Mutating a nanobody against a bacterial DUF7508 domain

The target is a bacterial DUF7508 domain-containing protein: MALDQTWEFTALMVASAPGEPGVYALWEKGDLIYYGAALGGTMTIRSRLGDHFSGRDGACTVRATHYSWELSLDPKAREAALLDEYRAAHHRLPRCNAKAA

The starting binder is a nanobody (VHH): QVQLVESGGGLVQPGGSLRLSCVDSRSISDVLVGNWYRQAPGKERELVAALLLDGTAPYADSVKGRFTISRDNAKNTVYLQMRDLKPEDTAVYYCNLVREEDWPDSPWGQGTQVTVSS

Computed backbone of the complex, before any changes:
């Protein structure tokens, strides 16, 4: 799956994410901690990852060490599917989705 | 409008080599990250290599050890050297150069086709 390819979560590597709509995952040393979506327009995978990296979306996701992404024309539906799959497997939300809510 | 031009693609046999070039009309000395993406038919665009301002160059797992990204600031060019090419590498390859002044946007080129045919 596209989300299996991970990249280091650093200021410069965030620039390697696409300026396109889609979904992304944040990882803390192999643990998935957050799923997010970039809905289009000025909201791209790159801009959303930049927001997380700079701390604009809170302290939980700043701890991420890696990110991954998947382009999507329907990011909201894809994000919901990823969260549902995670909840079915783990009986909870990823820890930073629970705190962001 | 800024234009990037990718070149160097073509038809090659498995095991072959190609070097792709990404030429920019602007100086590339201030590029934060130079990216090479690829998109195979029916698949999503994926990042294959990045060249960071600090000189490090992460690669996708699928190309690690076979592809090398580099730059020549005097020629305003970023390169992707591809060795030991496989049919799975068949795709249109796109360059994307990210500058702080363009953030979070950055221009795309039209791409260059690489076809690895057995």
């Amino acid at each position: 799956m596209a989300l299996d390819q991970t990249w280091e979560f650093t200021a410069l590597m965030v620039a390697s994410a696409p300026g396109e709509p889609g979904v992304y995952a944040l990882w803390e040393k192999g643990d998935l901690i957050y799923y997010g979506a970039a809905l289009g327009g000025t909201m791209t995978i790159r801009s959303r990852l930049g927001d997380h990296f700079s701390g604009r979306d809170g302290a939980c996701t700043v701890r991420a060490t890696h990110y991954s992404w998947e382009l999507s024309l329907d990011p909201k539906a894809r994000e919901a599917a990823l969260l549902d799959e995670y909840r079915a497997a783990h009986h909870r939300l990823p820890r930073c989705n629970a705190k962001a809510a | 409008q800024v234009q990037l031009v990718e070149s160097g693609g073509g038809l090659v046999q498995p095991g072959g080599s190609l070097r792709l070039s990404c030429v920019d009309s602007r100086s590339i000395s201030d590029v934060l990250v130079g990216n090479w993406y690829r998109q195979a038919p029916g698949k999503e665009r994926e990042l294959v290599a990045a060249l960071l301002l600090d000189g490090t160059a992460p690669y996708a797992d699928s190309v690690k050890g076979r592809f090398t990204i580099s730059r020549d600031n005097a020629k305003n060019t970023v390169y992707l050297q591809m060795r030991d090419l496989k049919p799975e590498d068949t795709a249109v390859y796109y360059c994307n150069l990210v500058r702080e002044e363009d953030w979070p946007d950055s221009p795309w080129g039209q791409g260059t086709q690489v076809t690895v045919s057995s």

The site centers on a helical stretch of the target, A11 to S16, flanked by Q5, W7 and P18 in loops, W69 and L71 in a strand, and R46 in another helix. The binder's CDR1 and CDR2 cover the helical stretch, its framework meets the loops and strand, and CDR3 reaches target R46. Numbering is sequential along each chain, not by an antibody scheme.

Every structure and binding outcome here is computed, not measured. Each variant mutates the running best and is compared with it.

Problem: I would be grateful to learn whether the P58K variant is expected to keep, gain or lose binding to the target.

Solution: It is likely to gain binding. In CDR2, P58 rests against target M13. Lysine keeps that contact and adds a salt bridge to target E8, which probably outweighs the loss of binder L53's contact with target L12. P58K is carried forward.

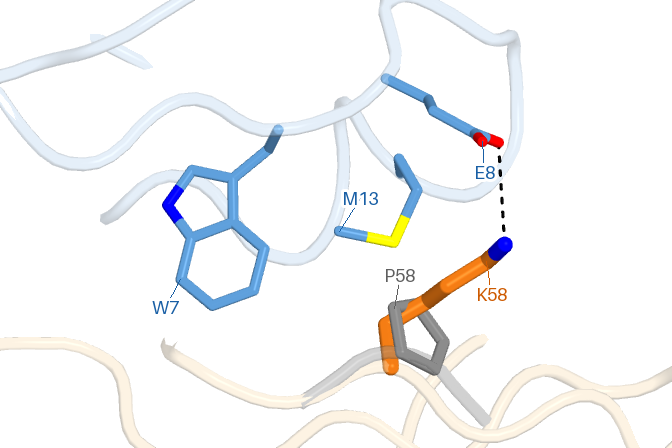
P58K near target W7, E8 and M13, with the old side chain gray, the new one orange and target residues blue. Here and below, any dashes link polar atoms that lie close in one sampled model; only those that persist from model to model count as bonds in the text.

Problem: I'm deciding whether to order the Y59M/S106G variant. Is it predicted to bind better or worse than the running best?

Solution: Worse; predicted binding drops. CDR2 position 59 only grazes target W7 with either residue. In CDR3, glycine lacks the hydroxyl of S106 and loses its hydrogen bond to target R46, while binder L47 loses contact with target S16. These losses may matter, but neither mutation is isolated.

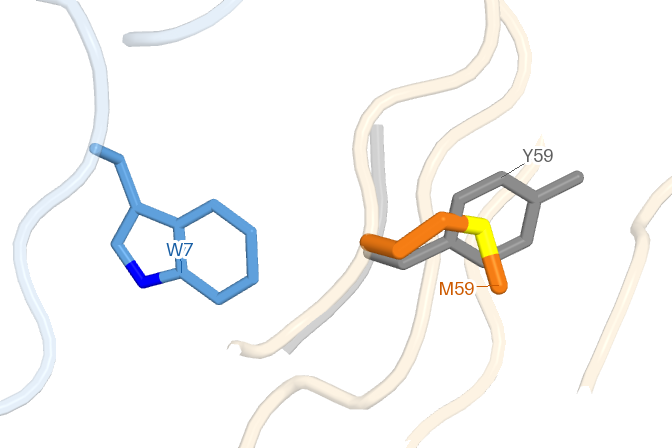
Y59M beside target W7.

Problem: True or false: with L52M/K58I, the binder is no longer predicted to bind as well as the running best.

Solution: True, it is predicted to bind far less well. Both positions lie in CDR2, where L52 covers target L12 and M13 and K58 pairs with target E8. The variant cannot be placed reliably, so its contacts are unknown. Isoleucine cannot form a salt bridge, which plausibly contributes.

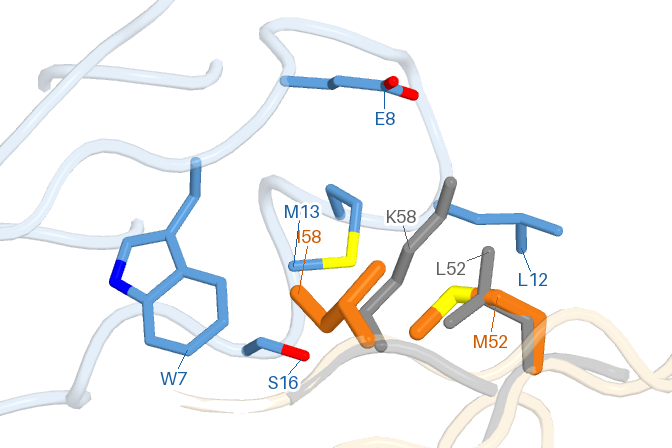
L52M/K58I laid onto the earlier design's pose, near target E8, L12 and M13.

Problem: Does A50D/P104V improve predicted binding to the target?

Solution: No, it makes predicted binding much worse. A50 in CDR2 sits at the edge of contact with target M13 and S16, and the backbone of P104 in CDR3 hydrogen-bonds to target R46. No trustworthy binding arrangement emerges for the variant. Burying a charge beside methionine could be costly, as could freeing a loop that proline stiffens.

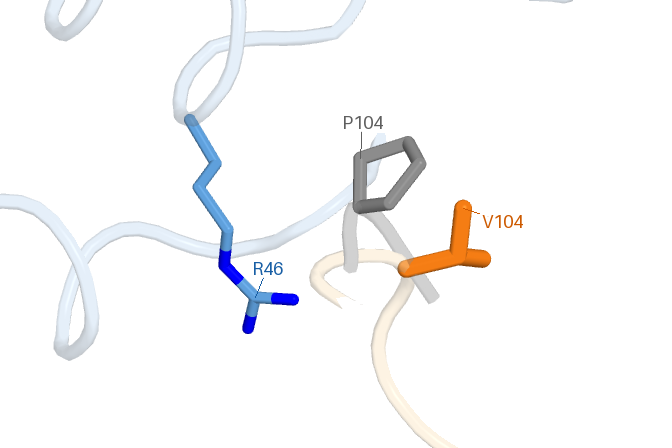
P104V laid onto the earlier design's pose, beside target R46.

Problem: Answer with up, down, or flat: how does W103Y/D105Y affect predicted binding?

Solution: Up. In CDR3, W103 lies against target A15 and R46, and the smaller tyrosine keeps only the R46 contact. Position 105 merely brushes that arginine before and after. Aromatic rings can be good neighbors for arginine, but the contacts do not explain the gain. Both mutations are carried forward.

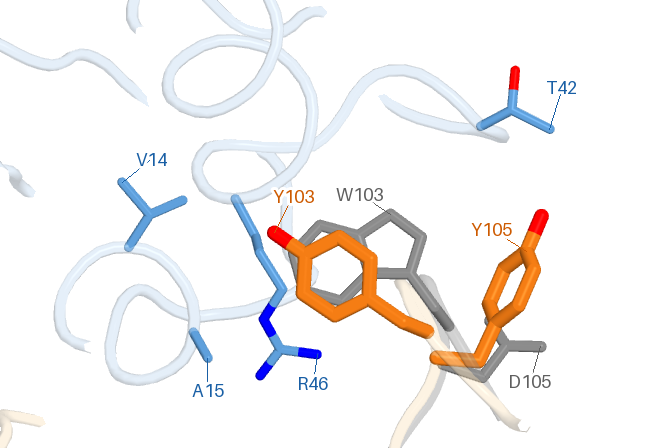
W103Y/D105Y near target V14, A15, T42 and R46.

Problem: Is the L52I/S106L variant expected to enhance binding to the target?

Solution: No, it is expected to reduce binding. Isoleucine at CDR2 position 52 still meets target L12 and M13, though its branching differs from leucine's. At CDR3 position 106, leucine cannot replace the serine's hydrogen bond to target R46 and makes no lasting contact. That is the visible loss, although either mutation could be responsible.

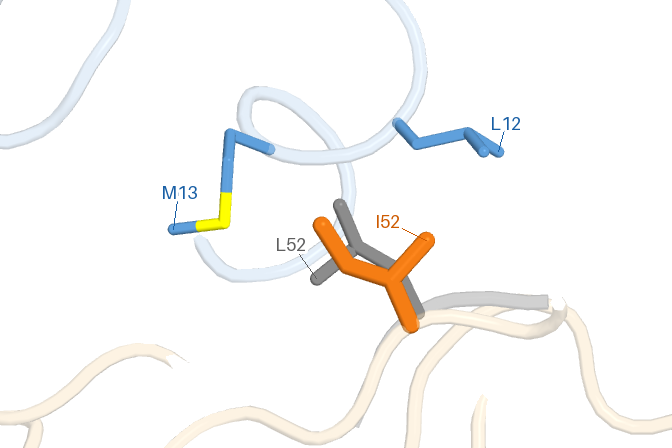
L52I against target L12 and M13.

Problem: I would be grateful to learn whether L52M/S106H is expected to keep, gain or lose binding.

Solution: It is likely to lose binding. M52 preserves the CDR2 contacts with target L12 and M13, and H106 in CDR3 both hydrogen-bonds to target R46 and leans on it. Elsewhere, binder L32 leaves target L12, binder E44 leaves target L71, and binder P104 loses its backbone bond to target R46. The new side chains seem to fit locally at the expense of the wider interface.

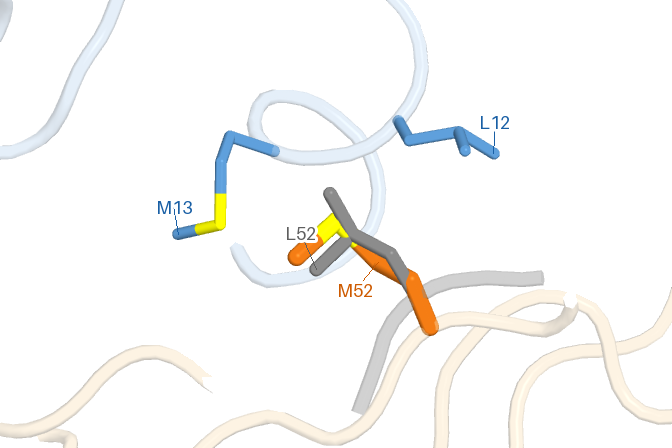
L52M against target L12 and M13.

Problem: I'm deciding whether to order L53K/P104D. Is it predicted to bind better or worse than the running best?

Solution: Better; predicted binding improves. In CDR2, L53 hardly reaches target L12, whereas lysine settles against it, presumably through its long hydrocarbon stem. In CDR3, position 104 gives up its backbone hydrogen bond to target R46, and binder Y103 gains one. D104 only skims the arginine, so its charge may help but no salt bridge appears. Binder L32 loses contact with target L12. The mutations are carried forward together, with their separate effects unknown.

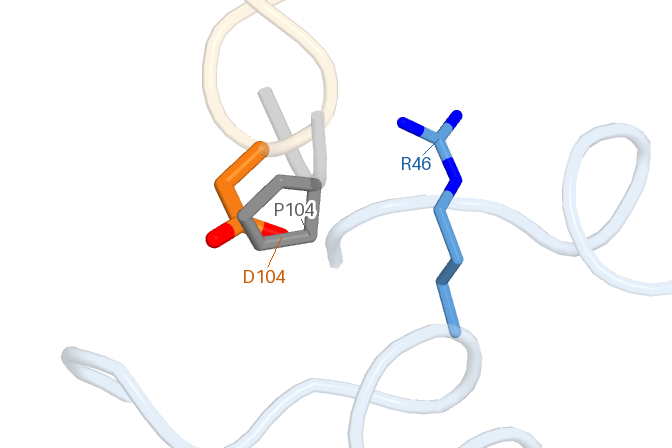
P104D beside target R46.

Problem: True or false: with Y59R/Y103R, the binder is no longer predicted to bind as well as the running best.

Solution: True, it is predicted to bind less well. CDR2 position 59 stays marginal to target W7. In CDR3, R103 keeps the backbone bond to target R46 but loses the tyrosine's packing against target A15 and R46, and binder K53 slips off target L12. Trading a ring for a positive charge near an arginine is a plausible cause.

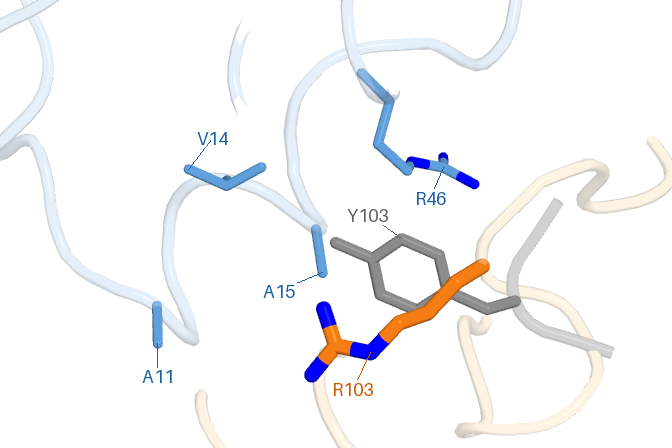
Y103R near target A11, V14, A15 and R46.

Problem: Does A50I improve predicted binding to the target?

Solution: No, it makes predicted binding worse. The larger CDR2 side chain presses against target W7, M13 and S16, where alanine scarcely makes contact, and binder L47 gains target W69. However, binder K53 and V98 lose their contacts with target L12 and A15, respectively, and binder E44 comes close to the like-charged target E70. The added bulk probably shifts the binder on the helix.

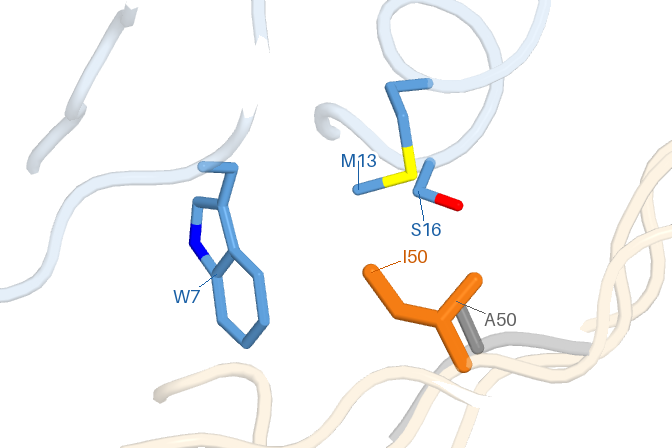
A50I among target W7, M13 and S16.

Problem: Answer with up, down, or flat: how does N35T/Y103F affect predicted binding?

Solution: Down. In CDR1, the shorter threonine still touches target S16 but loses the asparagine's hydrogen bond to it, while binder V33 gains contact with that serine. F103 in CDR3 retains the tyrosine's contacts with target A15 and R46. This points toward N35T, though the missing tyrosine hydroxyl could also matter.

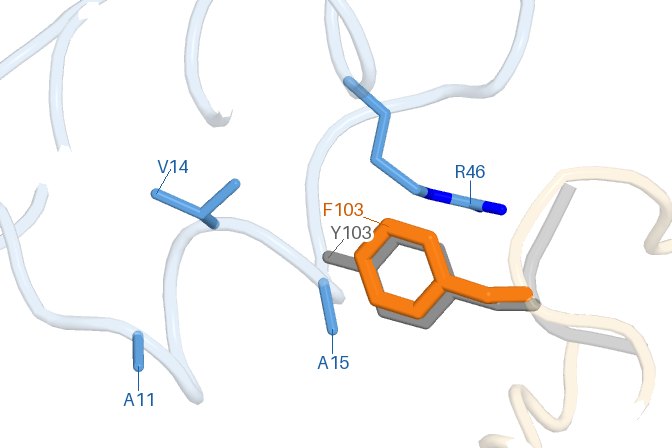
Y103F near target A11, V14, A15 and R46.

Problem: Is the Y59L variant expected to enhance binding to the target?

Solution: No, predicted binding is essentially unaltered. Leucine, like tyrosine, has only a glancing contact with target W7, suggesting that this CDR2 side chain contributes little. The running best keeps Y59.

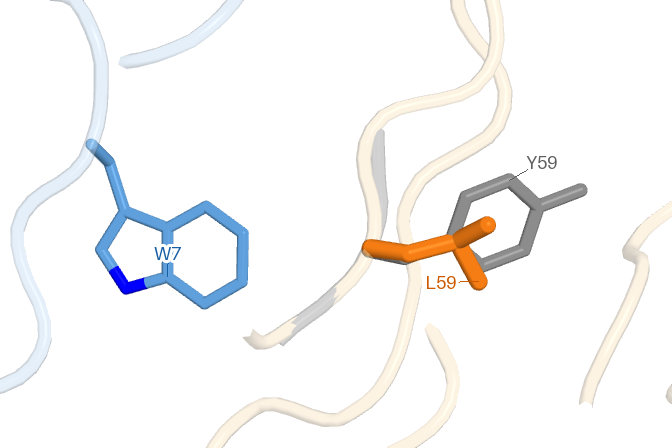
Y59L beside target W7.

Problem: I would be grateful to learn whether Y103W/D104P is expected to keep, gain or lose binding.

Solution: It is likely to lose binding. These mutations restore two starting residues of CDR3. W103 touches target V14 as well as A15 and R46, and P104 touches target S47 and takes back the backbone bond to target R46 from position 103. The broader contact does not explain the drop, but the result supports Y103 and D104 as a pair.

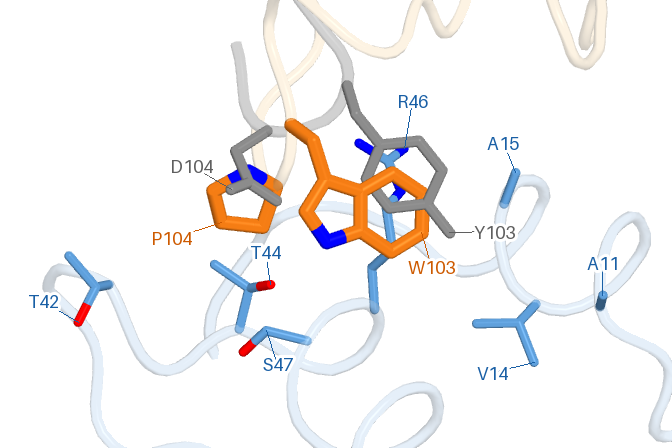
Y103W/D104P near target V14, A15, R46 and S47.

Problem: I'm deciding whether to order N35R. Is it predicted to bind better or worse than the running best?

Solution: Much worse; predicted binding drops sharply. N35 in CDR1 fits against target S16 and hydrogen-bonds to it. With arginine there, the binder's position on the target becomes uncertain. A long, charged side chain probably has no room where a compact amide fits.

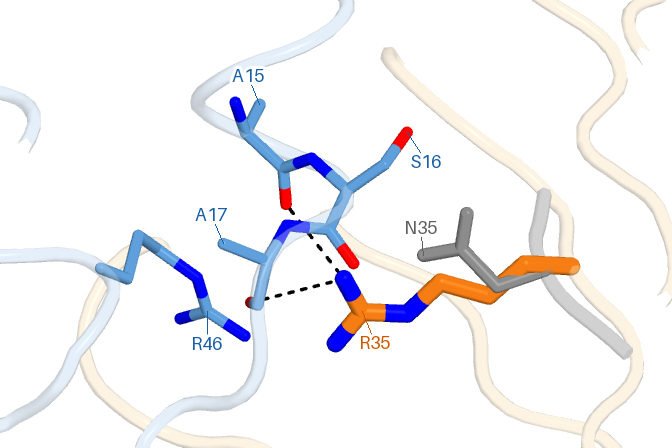
N35R near target A15, S16, A17 and R46.

Problem: True or false: with Y59E/N96S, the binder is no longer predicted to bind as well as the running best.

Solution: False; it is predicted to bind about as well. E59 in CDR2 remains on the fringe of target W7. In CDR3, N96 by now only brushes target R46, so shortening it to serine removes little. Binder W108 gains contact with target P18, without a net benefit. Neither mutation is kept.

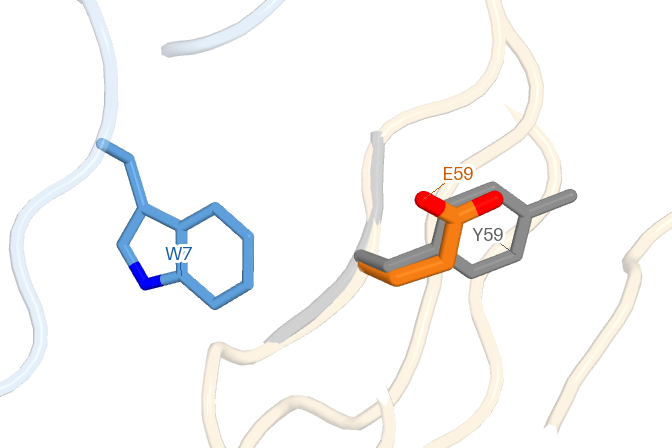
Y59E beside target W7.

Problem: Does L32G/S106L improve predicted binding to the target?

Solution: No, it makes predicted binding far worse. L32 in CDR1 and S106 in CDR3 have only faint contacts in the running best, with target L12 and R46 respectively, and both vanish. Binder K53 also loses target L12, and binder Y103 stops packing against target R46. The replaced residues may support their loops, which a flexible glycine or a bulky leucine could disturb.

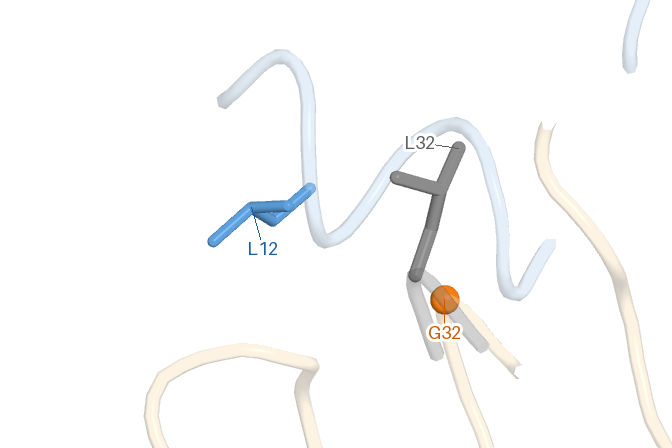
L32G beside target L12.

Problem: Answer with up, down, or flat: how does L32I/S106R affect predicted binding?

Solution: Flat. I32 in CDR1 makes firmer hydrophobic contact with target L12 than leucine does, while R106 in CDR3 brings a positive charge close to target R46, which serine only skims. A gain and a penalty may cancel, or both may be small. The running best stays as it is.

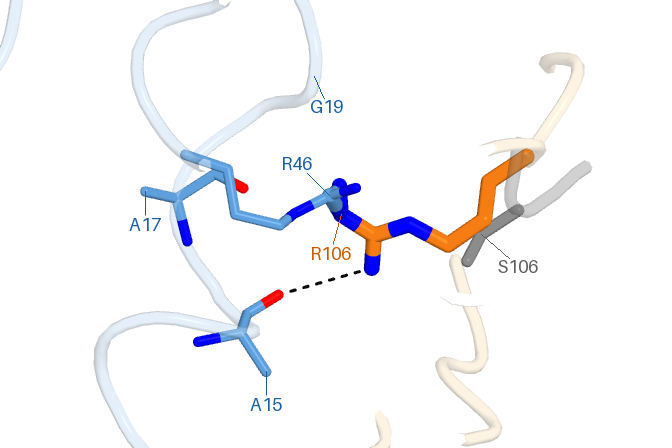
S106R near target A15, A17, G19 and R46.

Problem: Is the V33W/K53V variant expected to enhance binding to the target?

Solution: No, it is expected to reduce binding greatly. V33 in CDR1 nestles against target L12 and A15, and K53 in CDR2 lies along target L12. The variant yields no dependable complex to inspect. Tryptophan may be too large for the valine's place, and valine may be too short to stand in for lysine.

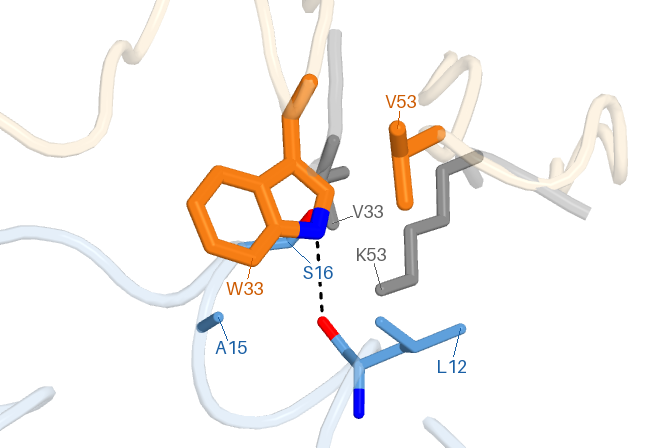
V33W/K53V near target L12, A15 and S16.

The overall best carries L53K/P58K/W103Y/P104D/D105Y. It has a confidently modelled interface and is predicted to bind far better than the start.

Its sequence is: QVQLVESGGGLVQPGGSLRLSCVDSRSISDVLVGNWYRQAPGKERELVAALLKDGTAKYADSVKGRFTISRDNAKNTVYLQMRDLKPEDTAVYYCNLVREEDYDYSPWGQGTQVTVSS

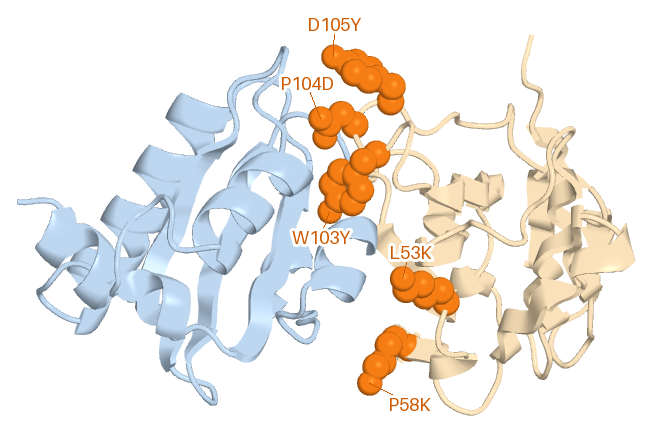
The whole final complex, with the target pale blue, the binder pale orange and the side chains that differ from the start as orange spheres.

On this target, the predictions favor a close cover over the helix from L12 to S16. That means a small hydrophobic residue at binder position 33, a hydrogen-bonding asparagine at 35, alanine at 50, leucine at 52 and the long stem of lysine at 53. Lysine at 58, pairing with target E8, is the one gain traced to a single mutation. Around target A15 and R46, the predictions favor V98 with the CDR3 trio Y103, D104 and Y105, whose individual shares are unresolved. Binder framework residues Y37, E44, L47, A60 and D61 complete the interface, though no variant tests them.

Binder position 59 tolerates leucine or, alongside N96S, glutamate. The predictions argue against extra bulk at 35 or 50 and, less directly, against tryptophan at 33, arginine at 103 or glycine at 32. No variant replacing S106 improves on the running best. Added contacts are best judged by what happens to the rest of the interface.